The target is a toxin from Coriobacteriales, or possibly one domain of it.

Target sequence: MVKVHDRVTKRHPELSVAGIRRAWDNRVAMALRETSEQDFYIAIGFDDRGRELEMVSVVEDDGTILIFHAMTPPSKKTLFELGIRGGSR

Starting nanobody (VHH), numbered sequentially along the chain: QVQLVESGGGLVQPGGSLRLSCVASGFTSNSYKTNWFRQAPGKEREFVAGVNSQTGKIYYADSVKGRFTVSRDDAKNTVYLQMNSLKPEDTGVYYCKRLDILRPFLLWGQGTQVTVSS

Backbone model:
């Protein structure tokens, strides 16, 4: 199951839950972001209006995918981390 | 269809060694992260060590650094935890957890008991 955390659309009211889920389901890039406490998935996808979203999720122990961050456009850091735009080009 | 199975636990004296195995079956991707966790009775599950197959990076909790070593054999779909200089506080059920990097998916093994006792 894929869920979008309520704070995402509260922080970014221009984004919709349905649009974020569409961008997630049709991800064009994804990688694992590792930390000492938890691993997250970072991803790029396009919402229902064609906006390029960066998204961050965690897989919970029950298999739920929780998207807790989404924004448009993706940050330069995220694009570099995913290898999409080759760093400083 | 997909499984993780831990093995290699047992009873050992302090200062002894054990090698745990986490065998994956039914997975079709070589892009994974496997983490070892442990849980002692009455305590929360805690991170022990892990490996990212894409980067080769290996992680250790401070409490096990220098004593435990993670390794992998991709031909056997196995991640190992070599535990040396074992202490009574290492006692617990050891679990492996595997994340698929390319497709968000998480699976836990059922655990293997490690008991360090005089």
């Amino acid at each position: 199951m894929v869920k979008v955390h309520d704070r995402v659309t509260k922080r970014h009211p221009e984004l919709s839950v349905a649009g974020i889920r569409r961008a997630w389901d049709n991800r064009v890039a994804m990688a694992l972001r590792e930390t000492s406490e938890q691993d997250f998935y970072i991803a790029i996808g396009f919402d229902d209006r064609g906006r390029e979203l960066e998204m961050v999720s965690v897989v919970e122990d029950d298999g739920t995918i929780l998207i807790f961050h989404a924004m448009t456009p993706p940050s330069k850091k995220t694009l570099f981390e995913l290898g999409i735009r080759g760093g400083s080009r | 269809q997909v499984q993780l199975v831990e093995s290699g636990g047992g009873l050992v004296q302090p200062g002894g060694s054990l090698r745990l195995s986490c065998v994956a079956s039914g997975f079709t991707s070589n892009s994974y992260k496997t983490n070892w966790f442990r849980q002692a009775p009455g305590k929360e599950r805690e991170f022990v060590a892990g490996v990212n197959s894409q980067t080769g990076k290996i992680y250790y909790a401070d409490s096990v650094k220098g004593r435990f070593t993670v390794s992998r054999d991709d031909a056997k779909n196995t991640v190992y935890l070599q535990m040396n200089s074992l202490k009574p506080e290492d006692t617990g059920v050891y679990y492996c957890k595997r994340l698929d990097i390319l497709r968000p998916f998480l699976l836990w093994g059922q655990g293997t008991q490690v008991t360090v006792s005089s």

Every structure and binding effect described here is a computational prediction, not a measurement.

The first variant carries K33R in the binder's CDR1, where the lysine lies against target L32 and forms salt bridges with target E34 and D39. Relative to the starting design, K33R is predicted to bind worse. The arginine keeps the L32 contact and the D39 bridge and adds a hydrogen bond to the backbone of target T35, while binder L99 gains contact with target Y41. The E34 bridge is lost, which may outweigh those gains in this background. The starting design remains the current lead.

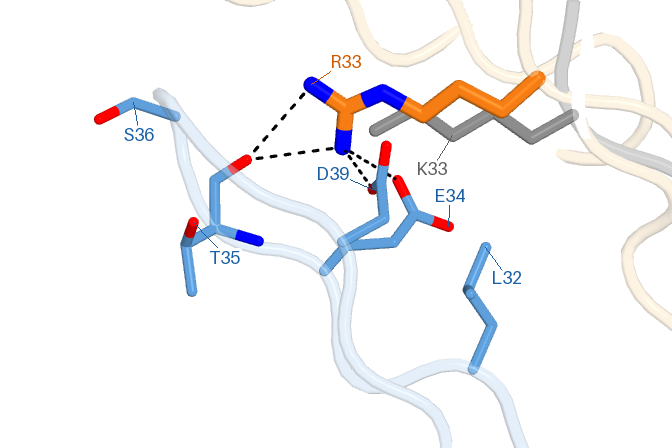
K33R with target L32, E34, T35, S36 and D39, showing the old side chain in gray, the new one in orange and target residues in blue. Here and below, any dashes link polar atoms that lie close in one sampled model; some don't hold up in repeat predictions, and the text doesn't count them.

K33I+Y59W replaces the same lysine along with CDR2 Y59, which rests against target E34 and hydrogen-bonds to it. With both substitutions present, predicted binding is greatly diminished. The variant cannot be placed reliably on the target. Losing both a positive charge and a hydroxyl beside acidic side chains is a plausible cause, though the two effects cannot be separated.

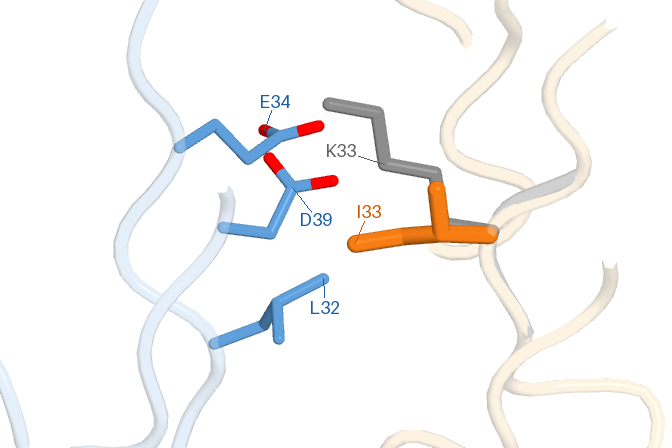
K33I laid onto the earlier design's pose, with target L32, E34 and D39.

P104K+F105L alters CDR3, where P104 sits against target W24, M30, Y41 and I65, and F105 only grazes target Y41 and V59. The modelled interaction suffers badly, and no dependable binding geometry emerges. A charged lysine would be poorly accommodated among those aromatic and aliphatic side chains, although F105L may also contribute.

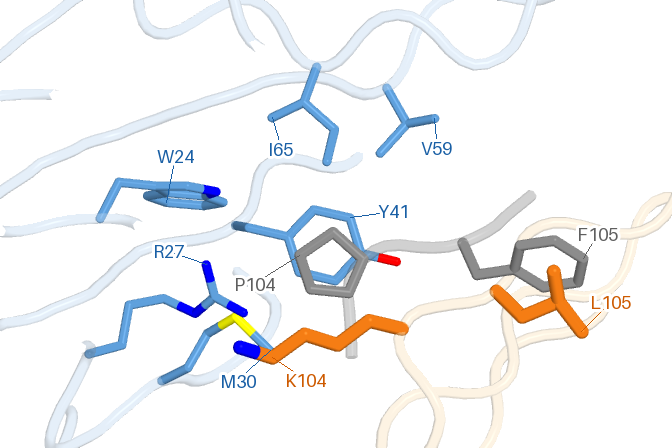
P104K+F105L overlaid on the earlier design's pose, with target W24, R27, M30, Y41, V59 and I65.

F105M changes only the phenylalanine at the edge of target Y41 and V59. Compared with the current lead, it is expected to bind about the same. Methionine brushes the same two residues just as lightly, suggesting that the ring adds little to the interface. The substitution is not kept.

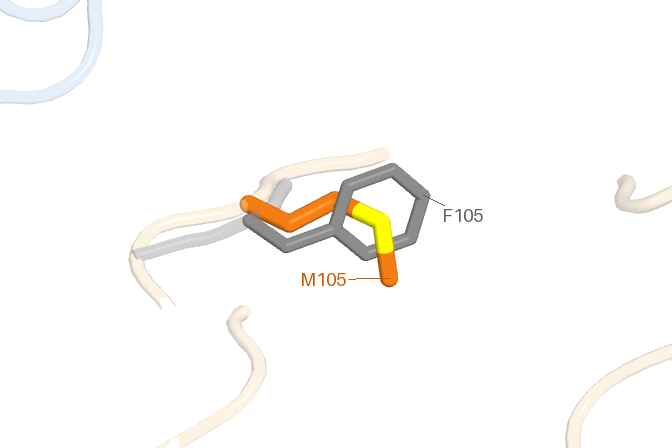
F105M, with no target residue near enough to be drawn.

L99I moves the branch point of a CDR3 side chain that leans on target D39. In its presence, computed binding appears essentially unaffected. I99 touches target Y41 as well as D39, and binder R103 gains a backbone hydrogen bond to Y41. The position seems to accept either isomer, but the added contacts bring no clear benefit and L99 stays.

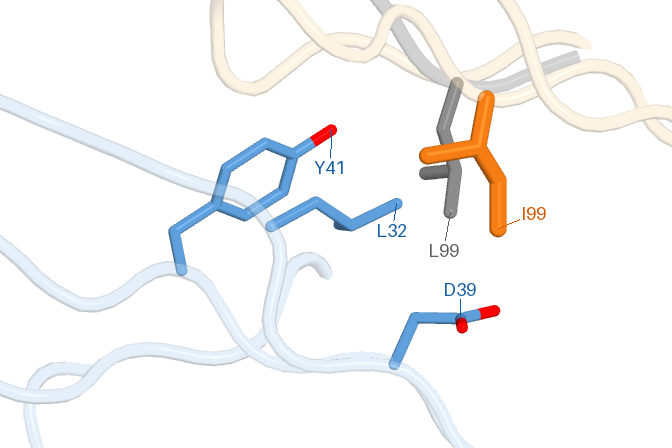
L99I with target L32, D39 and Y41.

D100I removes a negative charge from a CDR3 residue that makes a backbone hydrogen bond to target Y41. The predicted interaction with the target is about the same. I100 preserves that bond, and a main-chain contact plausibly depends little on the side chain attached. The current lead keeps D100.

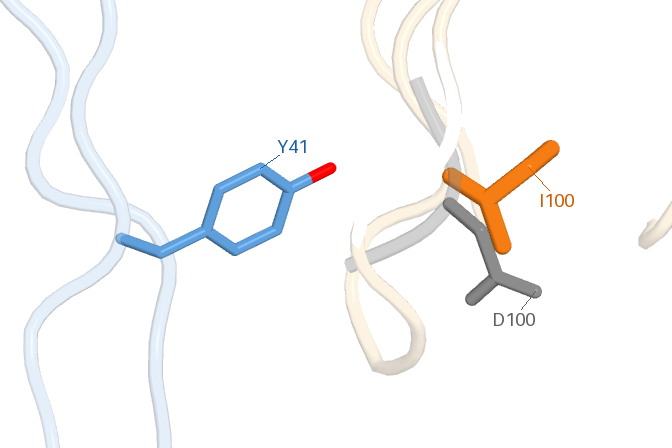
D100I beside target Y41.

P104L puts a larger aliphatic residue in place of the proline that contacts target W24, M30, Y41 and I65. Relative to the current lead, it is predicted to bind far worse. No trustworthy pose is available to show the new contacts. Hydrophobicity alone is apparently insufficient here, and leucine's shape may fit the patch or the loop poorly.

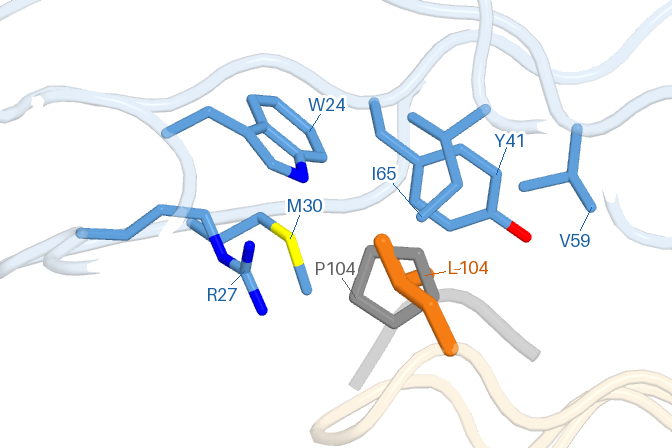
P104L with target W24, R27, M30, Y41, V59 and I65.

L102F+P104F introduces aromatic rings at that proline and at binder L102, which makes only glancing contact with target M30. With this pair, modelled binding drops sharply, and the binder's placement becomes uncertain. A phenyl ring may be too bulky for the space proline occupies, but L102F could share the responsibility.

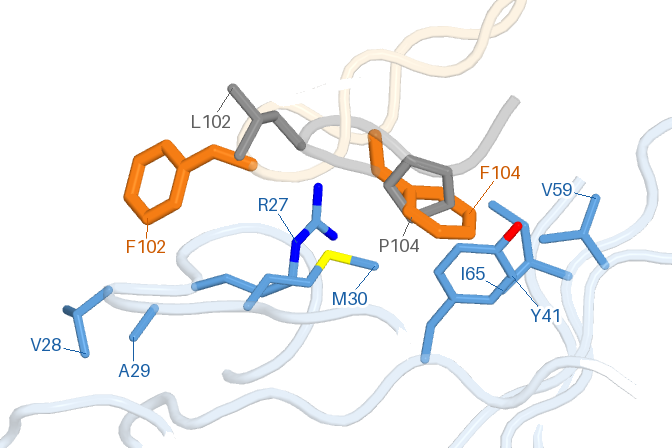
L102F+P104F with target R27, V28, A29, M30, Y41, V59 and I65.

L106Y replaces the CDR3 leucine that rests on target V59. The interaction is predicted to suffer, and the complex has no well-defined arrangement. Leucine against valine is a compact nonpolar pairing that a longer, hydroxyl-tipped ring may be unable to reproduce.

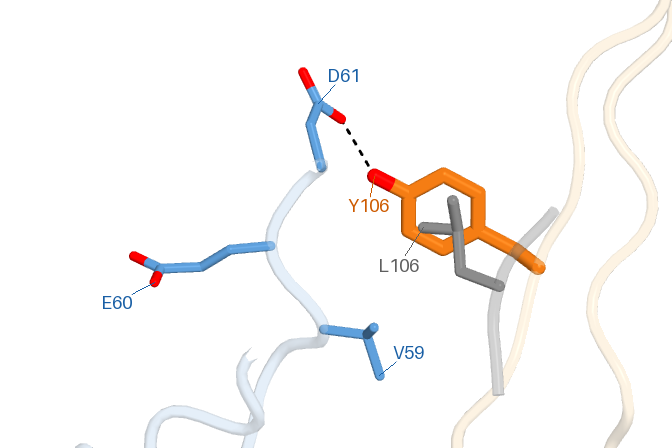
L106Y with target V59, E60 and D61.

K33H returns to the binder lysine that bridges target E34 and D39. Against the current lead, this variant is expected to bind much worse. Its contacts cannot be assigned with confidence. Histidine is shorter than lysine and mostly uncharged at neutral pH, so the result suggests that this acidic site needs a positive charge with enough reach.

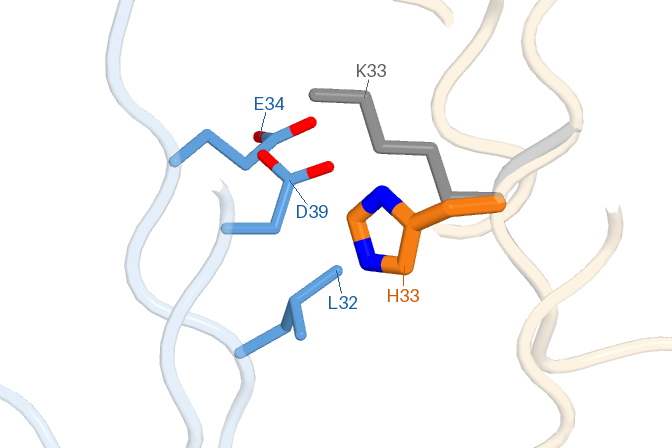
K33H laid onto the earlier design's pose, with target L32, E34 and D39.

N52D+Y59R changes two CDR2 residues that each touch target E34 and hydrogen-bond to it. In their presence, predicted binding is severely weakened, with no reliable pose. Aspartate would replace a hydrogen-bond donor with a negative charge beside the glutamate, a likely source of repulsion. The arginine's part is unresolved.

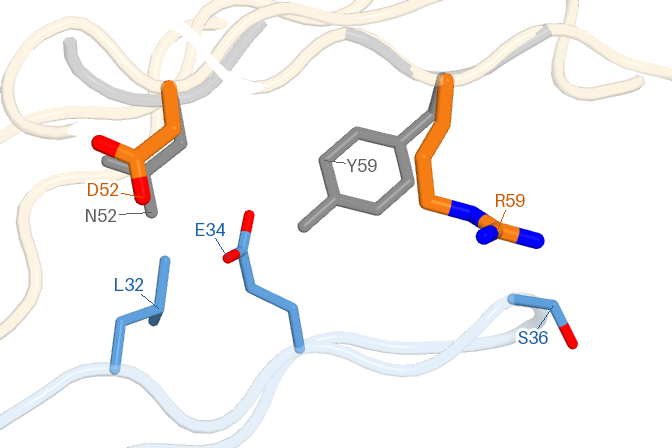
N52D+Y59R overlaid on the earlier design's pose, with target L32, E34 and S36.

N52L exchanges the amide bonded to target E34 for a nonpolar side chain of similar size. The computed interaction suffers, and the variant has no convincing position on the target. Leucine's side chain cannot donate a hydrogen bond, so it probably leaves the E34 carboxylate less well satisfied.

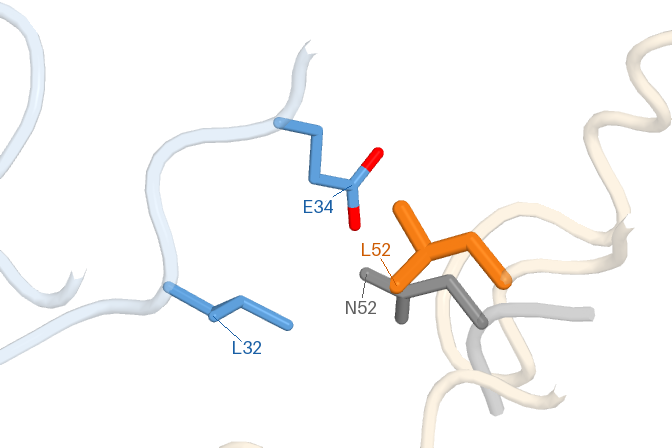
N52L with target L32 and E34.

Y59K replaces the tyrosine that also hydrogen-bonds to target E34. Relative to the current lead, it is predicted to bind about equally well. K59 makes no persistent contact, while binder L99 picks up target L32 and Y41, and binder R103 forms a backbone hydrogen bond to Y41. Either the tyrosine's bond is dispensable or these gains offset its loss. Y59K is not carried forward.

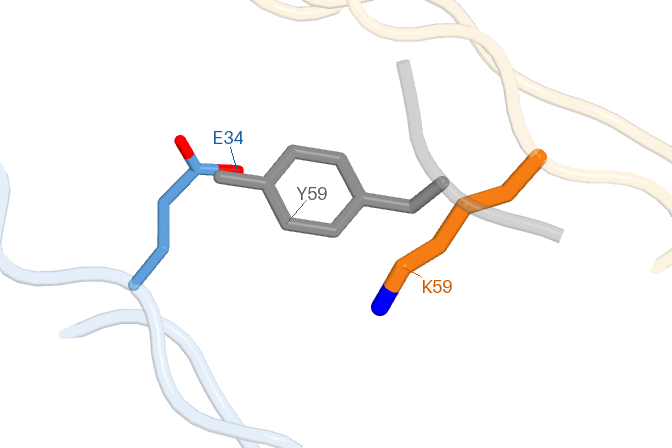
Y59K with target E34.

P104I places a beta-branched residue where proline meets target W24, M30, Y41 and I65. In its presence, predicted binding is enhanced, and this variant becomes the current lead. I104 contacts the same residues, with some rearrangement around it. The backbone hydrogen bond to target Y41 passes from binder D100 to I101, binder L99 shifts from target D39 to Y41, and binder W108 now bonds to the backbone of target D61. Since leucine fares so poorly here, shape is the likely explanation: branching next to the main chain may fill the patch while restraining the loop somewhat as proline does.

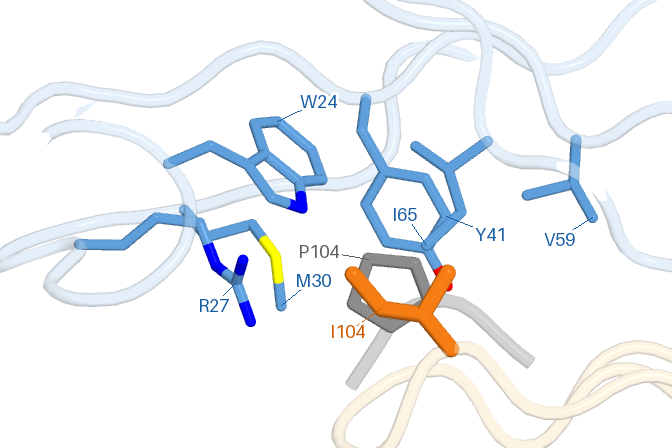
P104I with target W24, R27, M30, Y41, V59 and I65.

N35G+L99F removes the side chain of CDR1 N35, which just reaches target D39, and enlarges binder L99, now against target Y41. The modelled interaction suffers heavily, leaving no credible pose. Phenylalanine may crowd Y41, or glycine may loosen the binder's local structure, and the pair does not distinguish these possibilities.

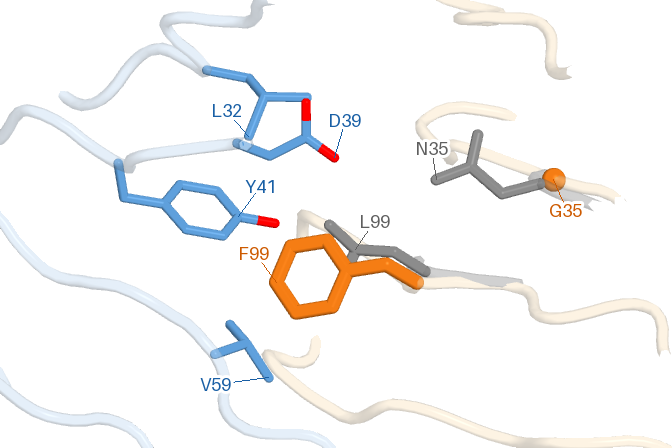
N35G+L99F laid onto the earlier design's pose, with target L32, D39, Y41 and V59.

K33R+K57R exchanges two binder lysines for arginines. In the current lead, K33 forms salt bridges with target E34 and D39 and a hydrogen bond to the backbone of target T35, while CDR2 K57 only skims E34. Relative to that lead, the pair is predicted to bind better, and both substitutions are kept. R33 gives up the E34 bridge, retains D39 and bonds to the backbone of both target T35 and S36, while R57 remains peripheral. Elsewhere, binder N35 bonds to the backbone of target E37, binder T55 meets target E34, and binder K97 forms a salt bridge with target D61.

Arginine's several hydrogen-bond donors may suit this loop's mix of carboxylates and backbone carbonyls. However, K33R alone is unfavorable in the starting design, so the gain could depend on I104, on R57 or on the combination.

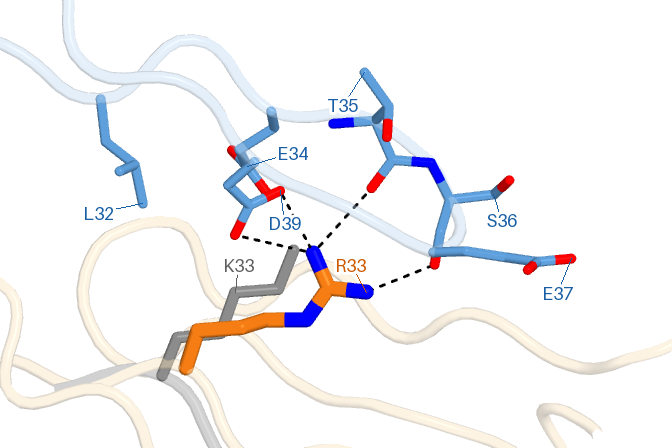
K33R with target L32, E34, T35, S36, E37 and D39.

N52S+L102P shortens the asparagine that touches and hydrogen-bonds to target E34, and replaces the leucine that grazes target M30. With these substitutions, computed binding appears enhanced, and the variant becomes the current lead. S52 keeps the hydrogen bond without pressing against E34, P102 hardly reaches M30, and binder L106 loses a contact with target D61. The contacts do not explain the gain. Serine may make the bond with less crowding, or proline may stiffen CDR3, but neither is tested alone.

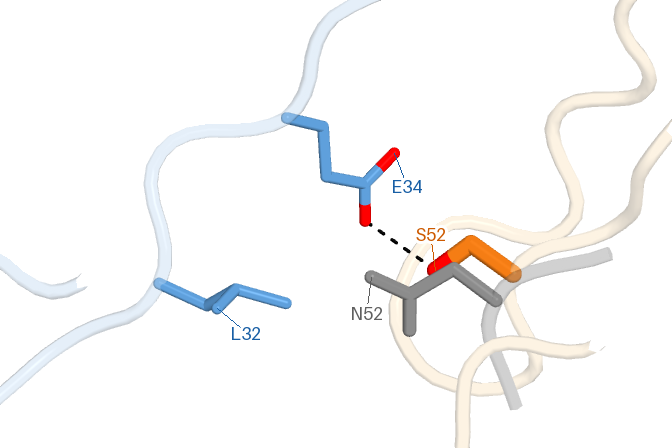
N52S with target L32 and E34.

L99F+P102R changes the binder leucine lying on target Y41 and the new proline at the fringe of target M30. The interaction is predicted to suffer greatly, and the binder cannot be positioned with confidence. Both variants containing L99F fare badly, which points toward limited room there without isolating the cause. Replacing proline with a flexible, charged residue may matter too.

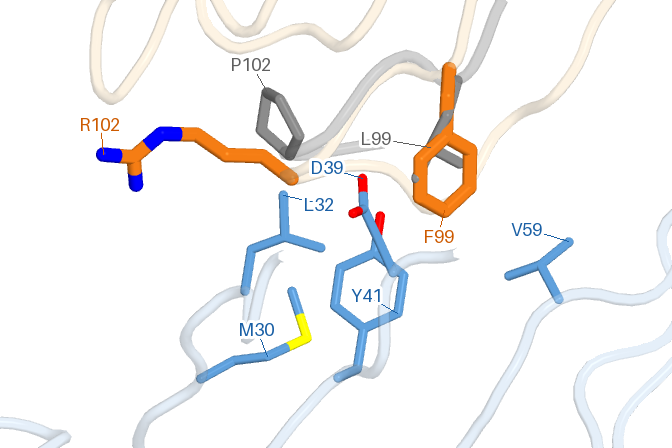
L99F+P102R with target M30, L32, D39, Y41 and V59.

The best design overall is K33R+N52S+K57R+L102P+P104I. It has a confidently modelled interface and is predicted to bind far better than the starting nanobody.

Final sequence: QVQLVESGGGLVQPGGSLRLSCVASGFTSNSYRTNWFRQAPGKEREFVAGVSSQTGRIYYADSVKGRFTVSRDDAKNTVYLQMNSLKPEDTGVYYCKRLDIPRIFLLWGQGTQVTVSS

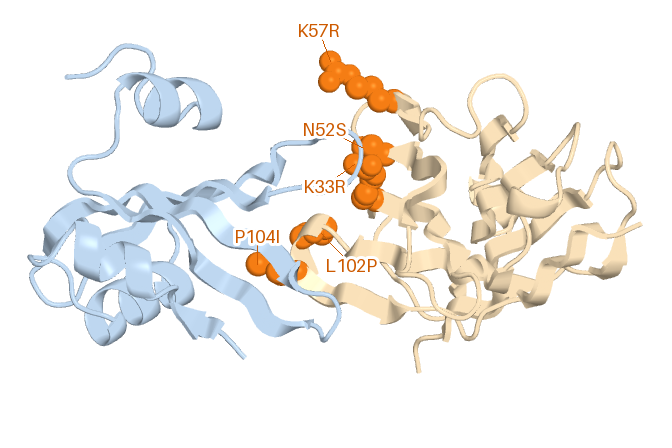
The whole final complex, with the target in pale blue, the binder in pale orange and side chains that differ from the start as orange spheres.

Against this target, the predictions favor a closely fitted nonpolar CDR3 together with hydrogen-bond donors around the acidic loop from target E34 to D39. Binder position 104 covers target W24, M30, Y41 and I65 and does best as isoleucine, followed by proline. Aliphatic residues flank it: binder L99 on target Y41, binder L106 on target V59, and binder I101 on target L32, with a backbone bond to Y41.

At the acidic loop, the predictions favor a long, positive side chain at binder position 33 to pair with target D39, with the choice of lysine or arginine depending on the surrounding substitutions. Binder position 52 suits a small donor such as serine or asparagine, and in the final design S52 shares target E34 with binder T55 and Y59. Binder N35 and F47 extend the contact along target S36 and E37, while binder K97 and W108 engage target D61 in a separate loop.

Binder positions 100, 105 and 59 each tolerate the single substitution tried there. The predictions argue against leucine at 104, histidine at 33, leucine at 52 and tyrosine at 106. With less certainty, because the evidence comes from paired substitutions, they also disfavor lysine or phenylalanine at 104, isoleucine at 33, aspartate at 52 and phenylalanine at 99.